# Mutating a nanobody against LSM6A

The target is the Sm-like protein LSM6A from Spermatophyta.

Target sequence: MSGVEEKVSGTTKTPADFLKSIRGRPVVVKLNSGVDYRGTLTCLDGYMNIAMEQTEEYVNGQLKNKYGDAFIRGNNVLYISTVNMTVADGA

Starting nanobody, numbered sequentially along the chain: QVQLVESGGGLVQAGDSLRLSCAASGLTVSSYVMGWFRQAPGREREFVASISRSGTPMYGTDSVKGRFAISRDNAKNTMYLQMNSLKPEDTAVYYCAAGYQFSDVLVFGYWGQGTQVTVSS

In silico complex, binder last:
């Protein structure tokens, strides 16, 4: 019941609203090279520059490096994905 | 509230075909980038395919690209994954996802519960 996402059937939230909803959440950033960065998304701008904190680099599922703050240009990124699957908003 | 509900999974033999469905509520599939991910036991979640708002597909690997086809039916507010020539390595829980594409970057934030696909040799 406690929900946080205002549902509005037939009404679309803006892309900017969507981006705000994932800021501060744990994410995986998959690069075109196949490398993953896992960490907390702190900033995502309109040019798809990506800032993260507590960032770890994974290759083939194995941790290769740990970084603090990281900056990733979107042109190297295949996708960004939130970590939690099926989590109801505002639950 | 957004709900994505996958269906169509099951146990099949190698070489068989399956069609997965993702019924959406709380969002309009044509207004989002829709995607499929899968996760096999002991492995990381893997991107399988996406379909843009304009209907352009993208596939995660060449082995999937020749065998899988993503599509959607806007009238039914449903996305599909047609899986042909299934192999044991396709065994996984398949997840429907929704998000937006910003420039060349896909961003996924809504997820289904998953449907199990098991391919026996």
């Amino acid at each position: 019941m406690s929900g946080v996402e205002e549902k509005v059937s037939g009404t679309t939230k803006t892309p900017a609203d969507f981006l705000k909803s994932i800021r501060g959440r744990p994410v995986v950033v998959k690069l075109n090279s196949g490398v993953d960065y896992r960490g907390t998304l702190t900033c995502l701008d309109g040019y798809m520059n990506i800032a993260m904190e507590q960032t770890e680099e994974y290759v083939n599922g194995q941790l290769k490096n740990k970084y603090g703050d990281a900056f990733i240009r979107g042109n190297n990124v295949l996708y960004i994905s939130t970590v939690n699957m099926t989590v109801a908003d505002g639950a | 509230q957004v709900q994505l509900v996958e269906s169509g999974g099951g146990l099949v033999q190698a070489g068989d075909s399956l069609r997965l469905s993702c019924a959406a509520s709380g969002l309009t599939v044509s207004s989002y980038v829709m995607g499929w991910f899968r996760q096999a036991p002991g492995r990381e979640r893997e991107f399988v395919a996406s379909i843009s708002r304009s209907g352009t597909p993208m596939y995660g690997t060449d082995s999937v690209k020749g065998r899988f086809a993503i599509s959607r039916d806007n009238a039914k507010n449903t996305m599909y994954l047609q899986m042909n020539s299934l192999k044991p390595e396709d065994t996984a829980v398949y997840y429907c996802a929704a998000g937006y594409q910003f420039s060349d970057v896909l961003v996924f934030g809504y997820w289904g519960q998953g449907t199990q696909v098991t391919v026996s040799s």

The structures here are computed rather than measured, so read every effect on binding as a prediction.

## F102->R/V105->L/V107->A

Introduce F102->R/V105->L/V107->A into CDR3 and what you get is a steep decline in predicted binding. The binder's F102 lies against target P15, F18, L19 and M48, whereas arginine only reaches target G46, hydrogen bonding to its backbone. The other two positions keep most of their partners, but the nanobody shifts. Lost hydrophobic contact is a plausible cause, though we cannot single out one mutation. The starting design remains the running best.

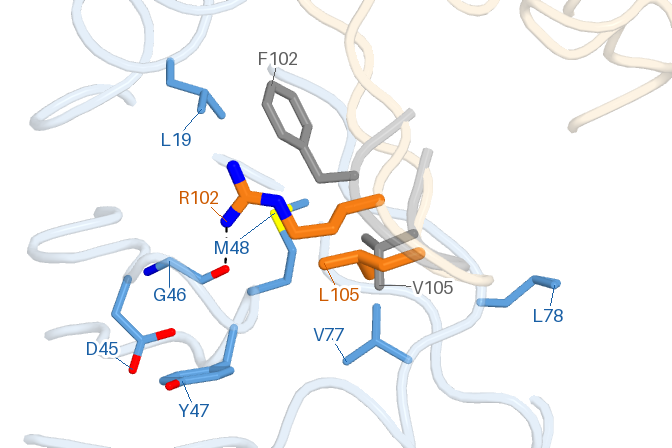
V105->L and F102->R, with old side chains in gray, new ones in orange, and target residues including L19, G46 and M48 in blue. Here and below, any dashes link polar atoms that lie close in one sampled model; a bond that most other predictions lack is treated as absent in the text.

## Y32->F/G99->D/Y100->W

If Y32->F/G99->D/Y100->W is tested, it should come out far behind the running best. Beforehand, Y32 in CDR1 grazes target T12 and K13. In CDR3, G99 grazes target F18, while Y100 rests on target P15 and F18 and hydrogen bonds to the K13 backbone. The candidate cannot be placed reliably, so blaming the new charge or the larger ring would be guesswork.

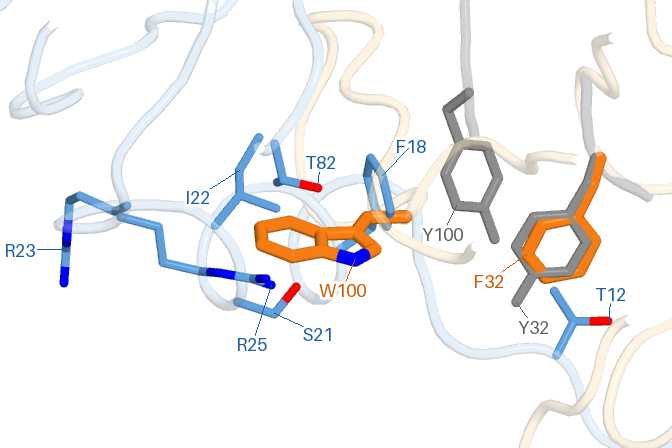
Y100->W and Y32->F laid onto the earlier pose, near target T12, F18 and R25.

## V107->D

The predicted effect of V107->D on binding is strongly negative. This CDR3 valine sits against target F18 and I80, and with aspartate there is no trustworthy model of the complex. Burying a carboxylate between two hydrophobic side chains probably strips it of water with nothing in return.

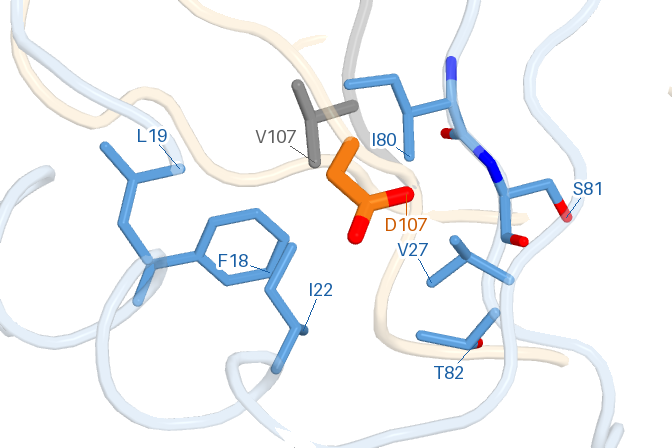
V107->D laid onto the earlier pose, among target F18, I22 and I80.

## Y100->P

In our computational screen, Y100->P is predicted to leave binding about unchanged. Proline stays against target F18 but gives up P15 and the hydrogen bond to the K13 backbone. Elsewhere, binder M58 and F108 pick up target L78 and S81, respectively, which may offset the loss. The tyrosine looks dispensable, but with no gain from replacing it, it stays.

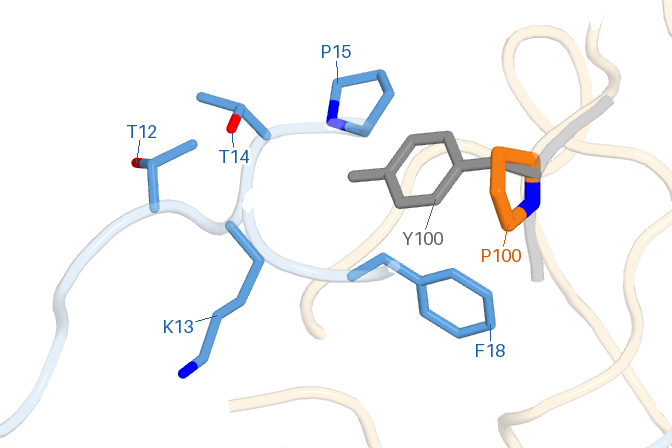
Y100->P beside target K13, P15 and F18.

## F102->Y

As a variant of the running best, F102->Y is a weaker binder in the model. The ring still meets target P15, F18 and L19 but loses M48, and binder Y100 loses its hydrogen bond to target K13. The only addition is a hydroxyl, which seems poorly suited to this nonpolar patch.

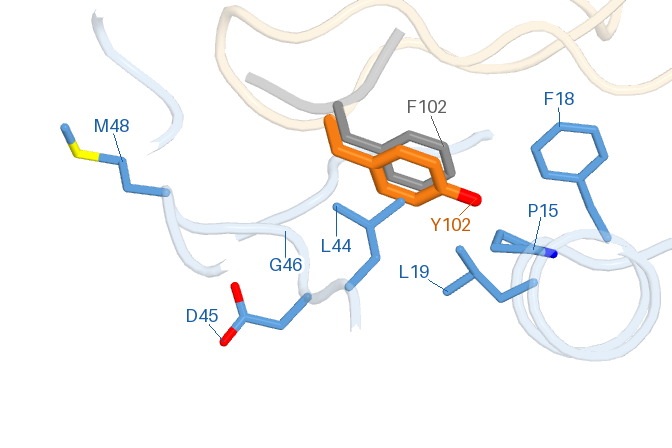
F102->Y with target P15, F18, L19 and M48.

## F102->L

If F102->L is made, the nanobody is expected to bind the target better. Leucine leaves the ring's old site for target L44, D45 and G46, and the pose adjusts. Binder Y32 gains target P15, binder Y100 gains target L19 while losing its K13 hydrogen bond, and binder V107 reaches target I22. Binder V105 lets go of target M48. A smaller aliphatic side chain may allow the whole loop to settle more comfortably. This candidate becomes the running best.

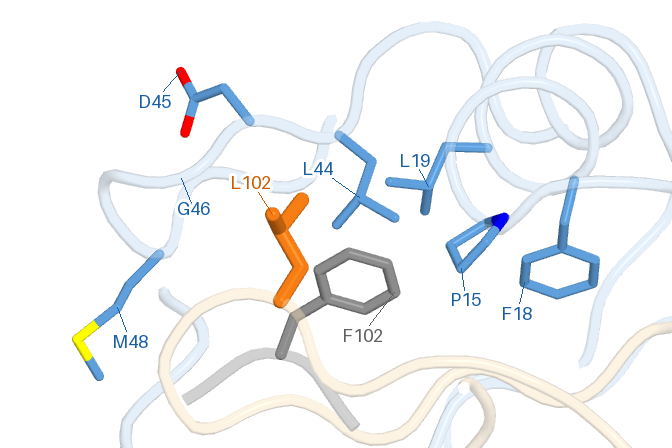
F102->L with target F18, L19, L44, D45 and G46.

## G26->Q

Introduce G26->Q in CDR1 and what you get is no real shift in predicted binding. Both residues make the same main-chain hydrogen bond with target K13. That bond needs no side chain, which probably explains the indifference, and glycine is kept.

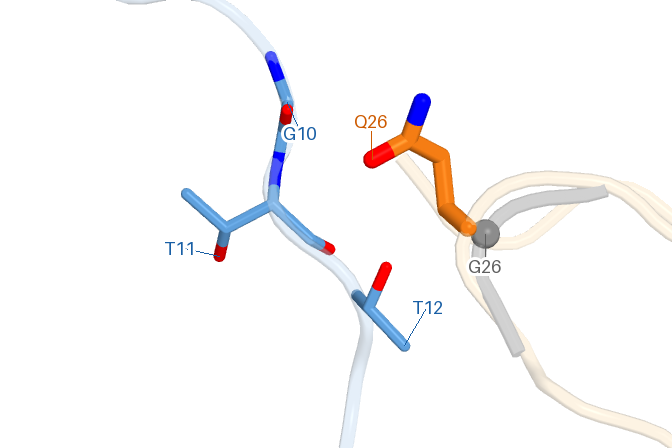
G26->Q near target G10, T11 and T12.

## S31->E

If S31->E is tested, it should come out level with the running best. Serine and glutamate alike only brush target P15 from this CDR1 position. The added charge finds no evident partner, and the mutation is not carried forward.

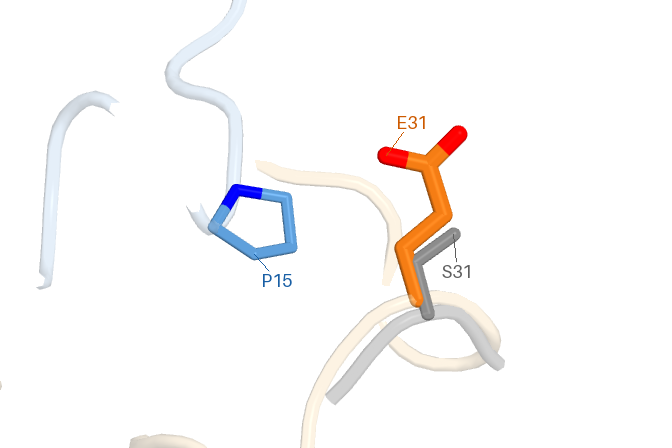
S31->E beside target P15.

## G99->S

The computed effect of G99->S on binding is strongly negative. Glycine only skims target F18, and serine makes no lasting contact. The losses appear nearby: binder Y32 gives up target P15 and a hydrogen bond to the K13 backbone, and binder Y100 comes off target L19. Glycine's small size or backbone freedom may be what positions those tyrosines.

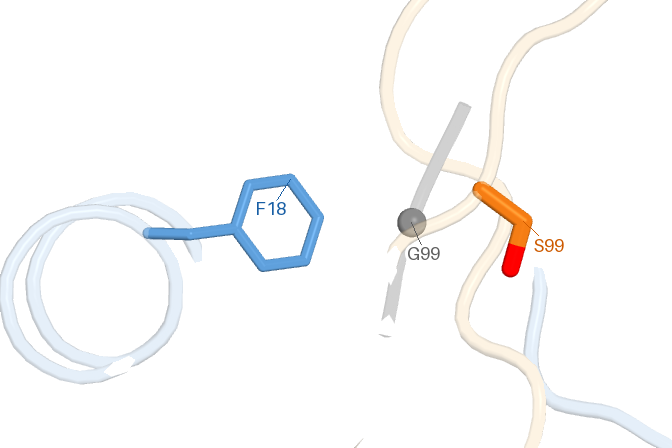
G99->S beside target F18.

## V105->N

In our screen, V105->N is predicted to weaken binding. Valine nestles among target I50, G74, V77 and I80, whereas asparagine makes only glancing contact with target M48, G74 and V77. A polar amide is presumably a poor match for this largely hydrophobic surface, and valine stays.

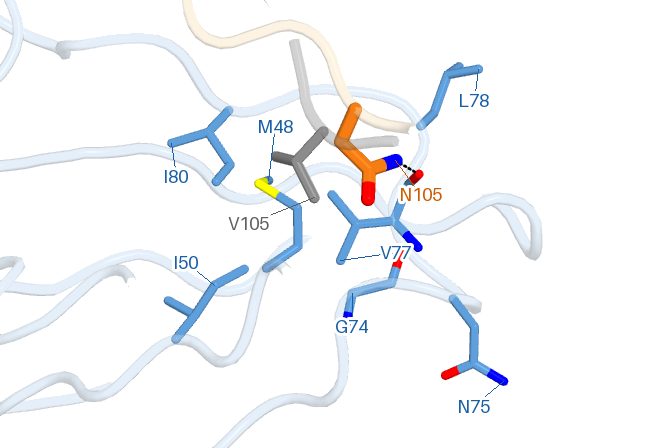
V105->N among target I50, G74, V77 and I80.

## G109->Y

As a variant of the running best, G109->Y is predicted to be a far weaker binder. This CDR3 glycine lies just within reach of target F18, R25 and T82. With tyrosine the nanobody has no convincing placement, which suggests too little room for a ring.

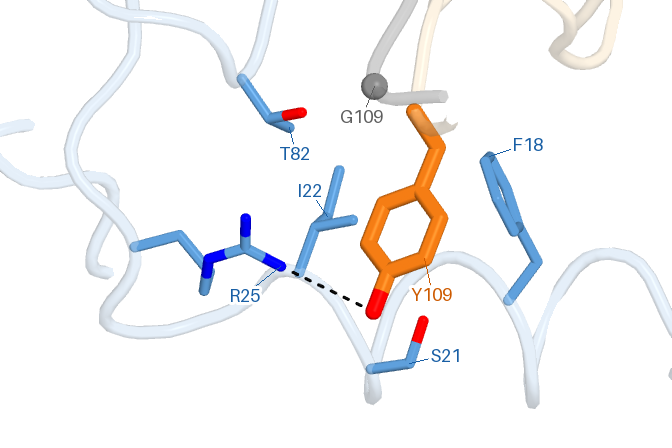
G109->Y with target F18, R25 and T82.

## G109->L

If G109->L is made, the nanobody is expected to bind far worse. Glycine's light contacts with target F18, R25 and T82 again give way to an unreliable pose. Since an aliphatic side chain fares like an aromatic one, bulk is the likely problem.

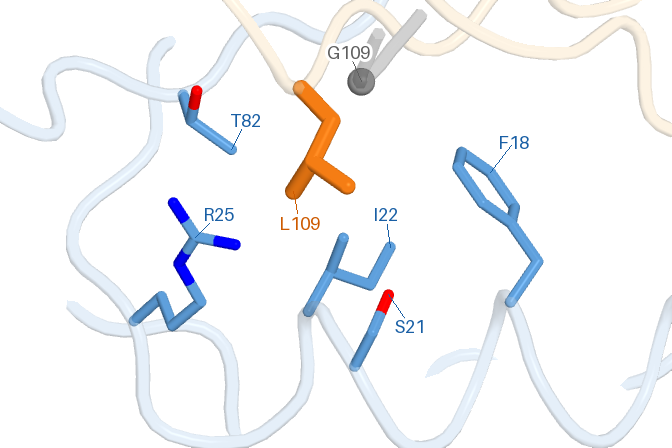
G109->L with target F18, I22, R25 and T82.

## L106->P

Introduce L106->P in CDR3 and what you get is an improvement in predicted binding. Like leucine, proline leans on target Y79 and hydrogen bonds to the I80 backbone, which it can do through its carbonyl. Around it, binder M58 gains target L78, and binder L102 and V105 both gain target M48. Meanwhile, binder V105 releases target G74 and I80, and binder V107 releases target I22.

With the residue's own contacts unchanged, the benefit may come from proline holding the loop in a shape that suits the target's strand. It joins F102->L in the running best.

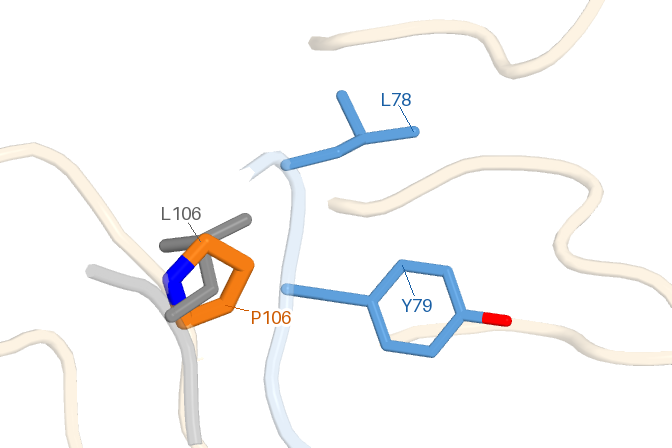
L106->P beside target L78 and Y79.

## V107->I

If V107->I is tested, it should come out about even with the running best. Isoleucine keeps target F18 and I80 and trades L44 for M48. The site apparently accepts another branched hydrophobic residue without rewarding the extra carbon, so valine is retained.

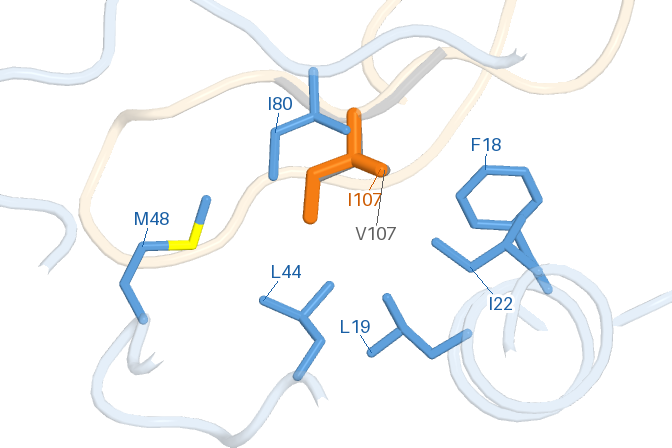
V107->I among target F18, L44, M48 and I80.

## Y100->F/V107->P/G109->R

The modeled effect of Y100->F/V107->P/G109->R on binding is strongly negative. All three original residues border target F18, with binder Y100 also on target P15 and binder V107 on target L44 and I80. No dependable pose remains for comparison. Arginine would fit the earlier trouble with bulk at binder position 109, but a second consecutive proline could also distort the loop.

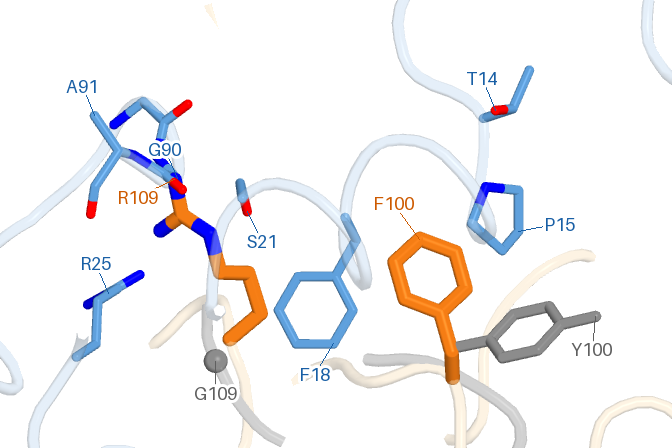
Y100->F and G109->R laid onto the earlier pose, near target P15, F18 and R25.

## G99->S/S103->T/V105->L

In our screen, G99->S/S103->T/V105->L is predicted to weaken binding greatly. Binder position 99 loses its faint contact with target F18, as does 103 with target G46 and M48. Leucine at 105 keeps valine's partners, target M48, V77 and Y79, but the pose moves and binder L102 comes off target L44 and M48. G99->S is the natural suspect, having done badly alone, although the others may contribute.

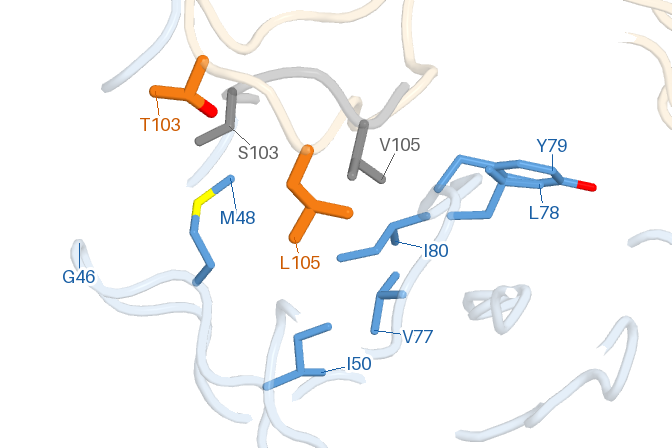
V105->L and S103->T with target G46, M48, V77 and Y79.

## T56->K/L102->I/G109->A

As a variant of the running best, T56->K/L102->I/G109->A is predicted to be a stronger binder. Position 56 in CDR2 has no persistent target contact before or after, and isoleucine at 102 meets the same target residues as leucine: L19, L44, G46 and M48. Alanine at 109 now sits against target F18, which glycine only skimmed.

A methyl group may fill a gap too small for leucine or tyrosine, but no candidate isolates that mutation. All three pass into the running best.

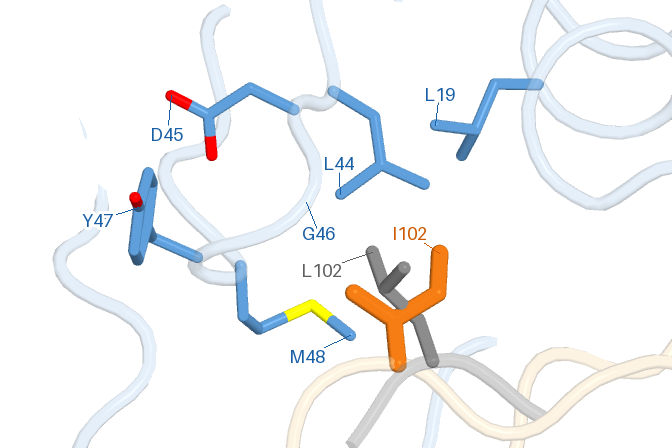
L102->I among target L19, L44, G46 and M48.

## Y110->W

If Y110->W is made, the nanobody should bind about equally well. Either aromatic residue at this CDR3 position rests on target F18, and the larger ring finds no additional partner. Tyrosine is kept.

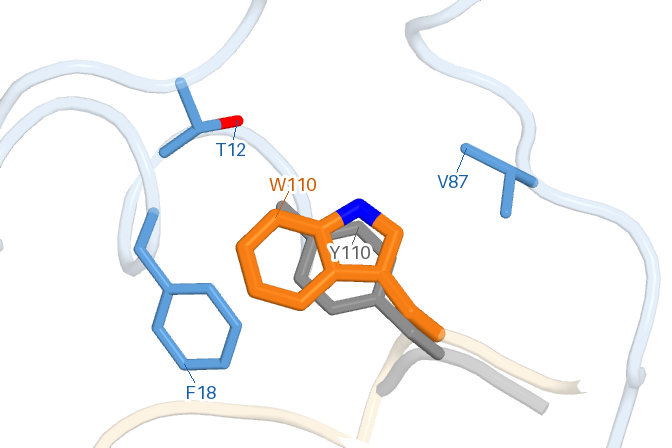
Y110->W with target T12, F18 and V87.

## T56->K/F102->I/L106->P/G109->A

The overall best design carries these four mutations. It is predicted to bind far better than the starting nanobody, and its interface is modeled with confidence.

Final sequence: QVQLVESGGGLVQAGDSLRLSCAASGLTVSSYVMGWFRQAPGREREFVASISRSGKPMYGTDSVKGRFAISRDNAKNTMYLQMNSLKPEDTAVYYCAAGYQISDVPVFAYWGQGTQVTVSS

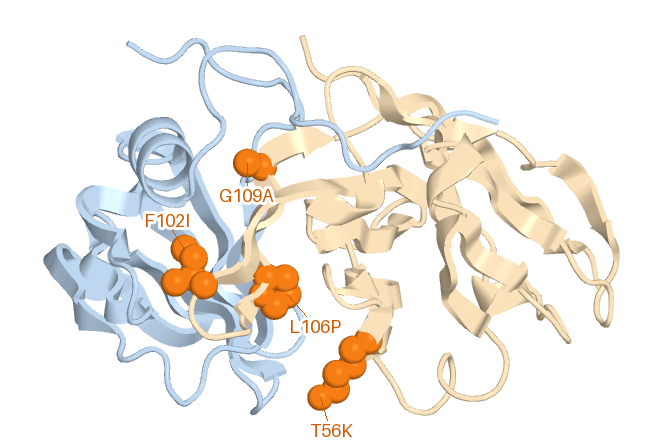
The whole final complex, with the target in pale blue, the binder in pale orange and the side chains that differ from the start as orange spheres.

## What LSM6A wants from a binder

The predictions favor a CDR3 that pairs with a target strand and covers the neighboring hydrophobic surface. Binder P106 and F108 supply the backbone hydrogen bonds to target I80 and T82, with proline preferred over leucine at 106. The framework supports this pairing, although it was never varied: binder F37 and F47 cover target Y79, binder R45, Y95 and W111 gather around target M85, and binder E44 forms a salt bridge with target R38.

Binder position 102 does best with leucine or isoleucine against target L19, L44 and M48. Valine suits binder position 105, and valine or isoleucine suits 107. Around target F18, the favored arrangement has glycine at binder position 99 and a very small residue at 109, while 100 tolerates proline and 110 tolerates tryptophan.

The models argue against polar or charged groups at binder positions 102, 105 and 107, against bulk at 109, and against even a serine at 99. Those last two positions start as glycines that hardly contact the target, so light contact is no guarantee that a position is free to change.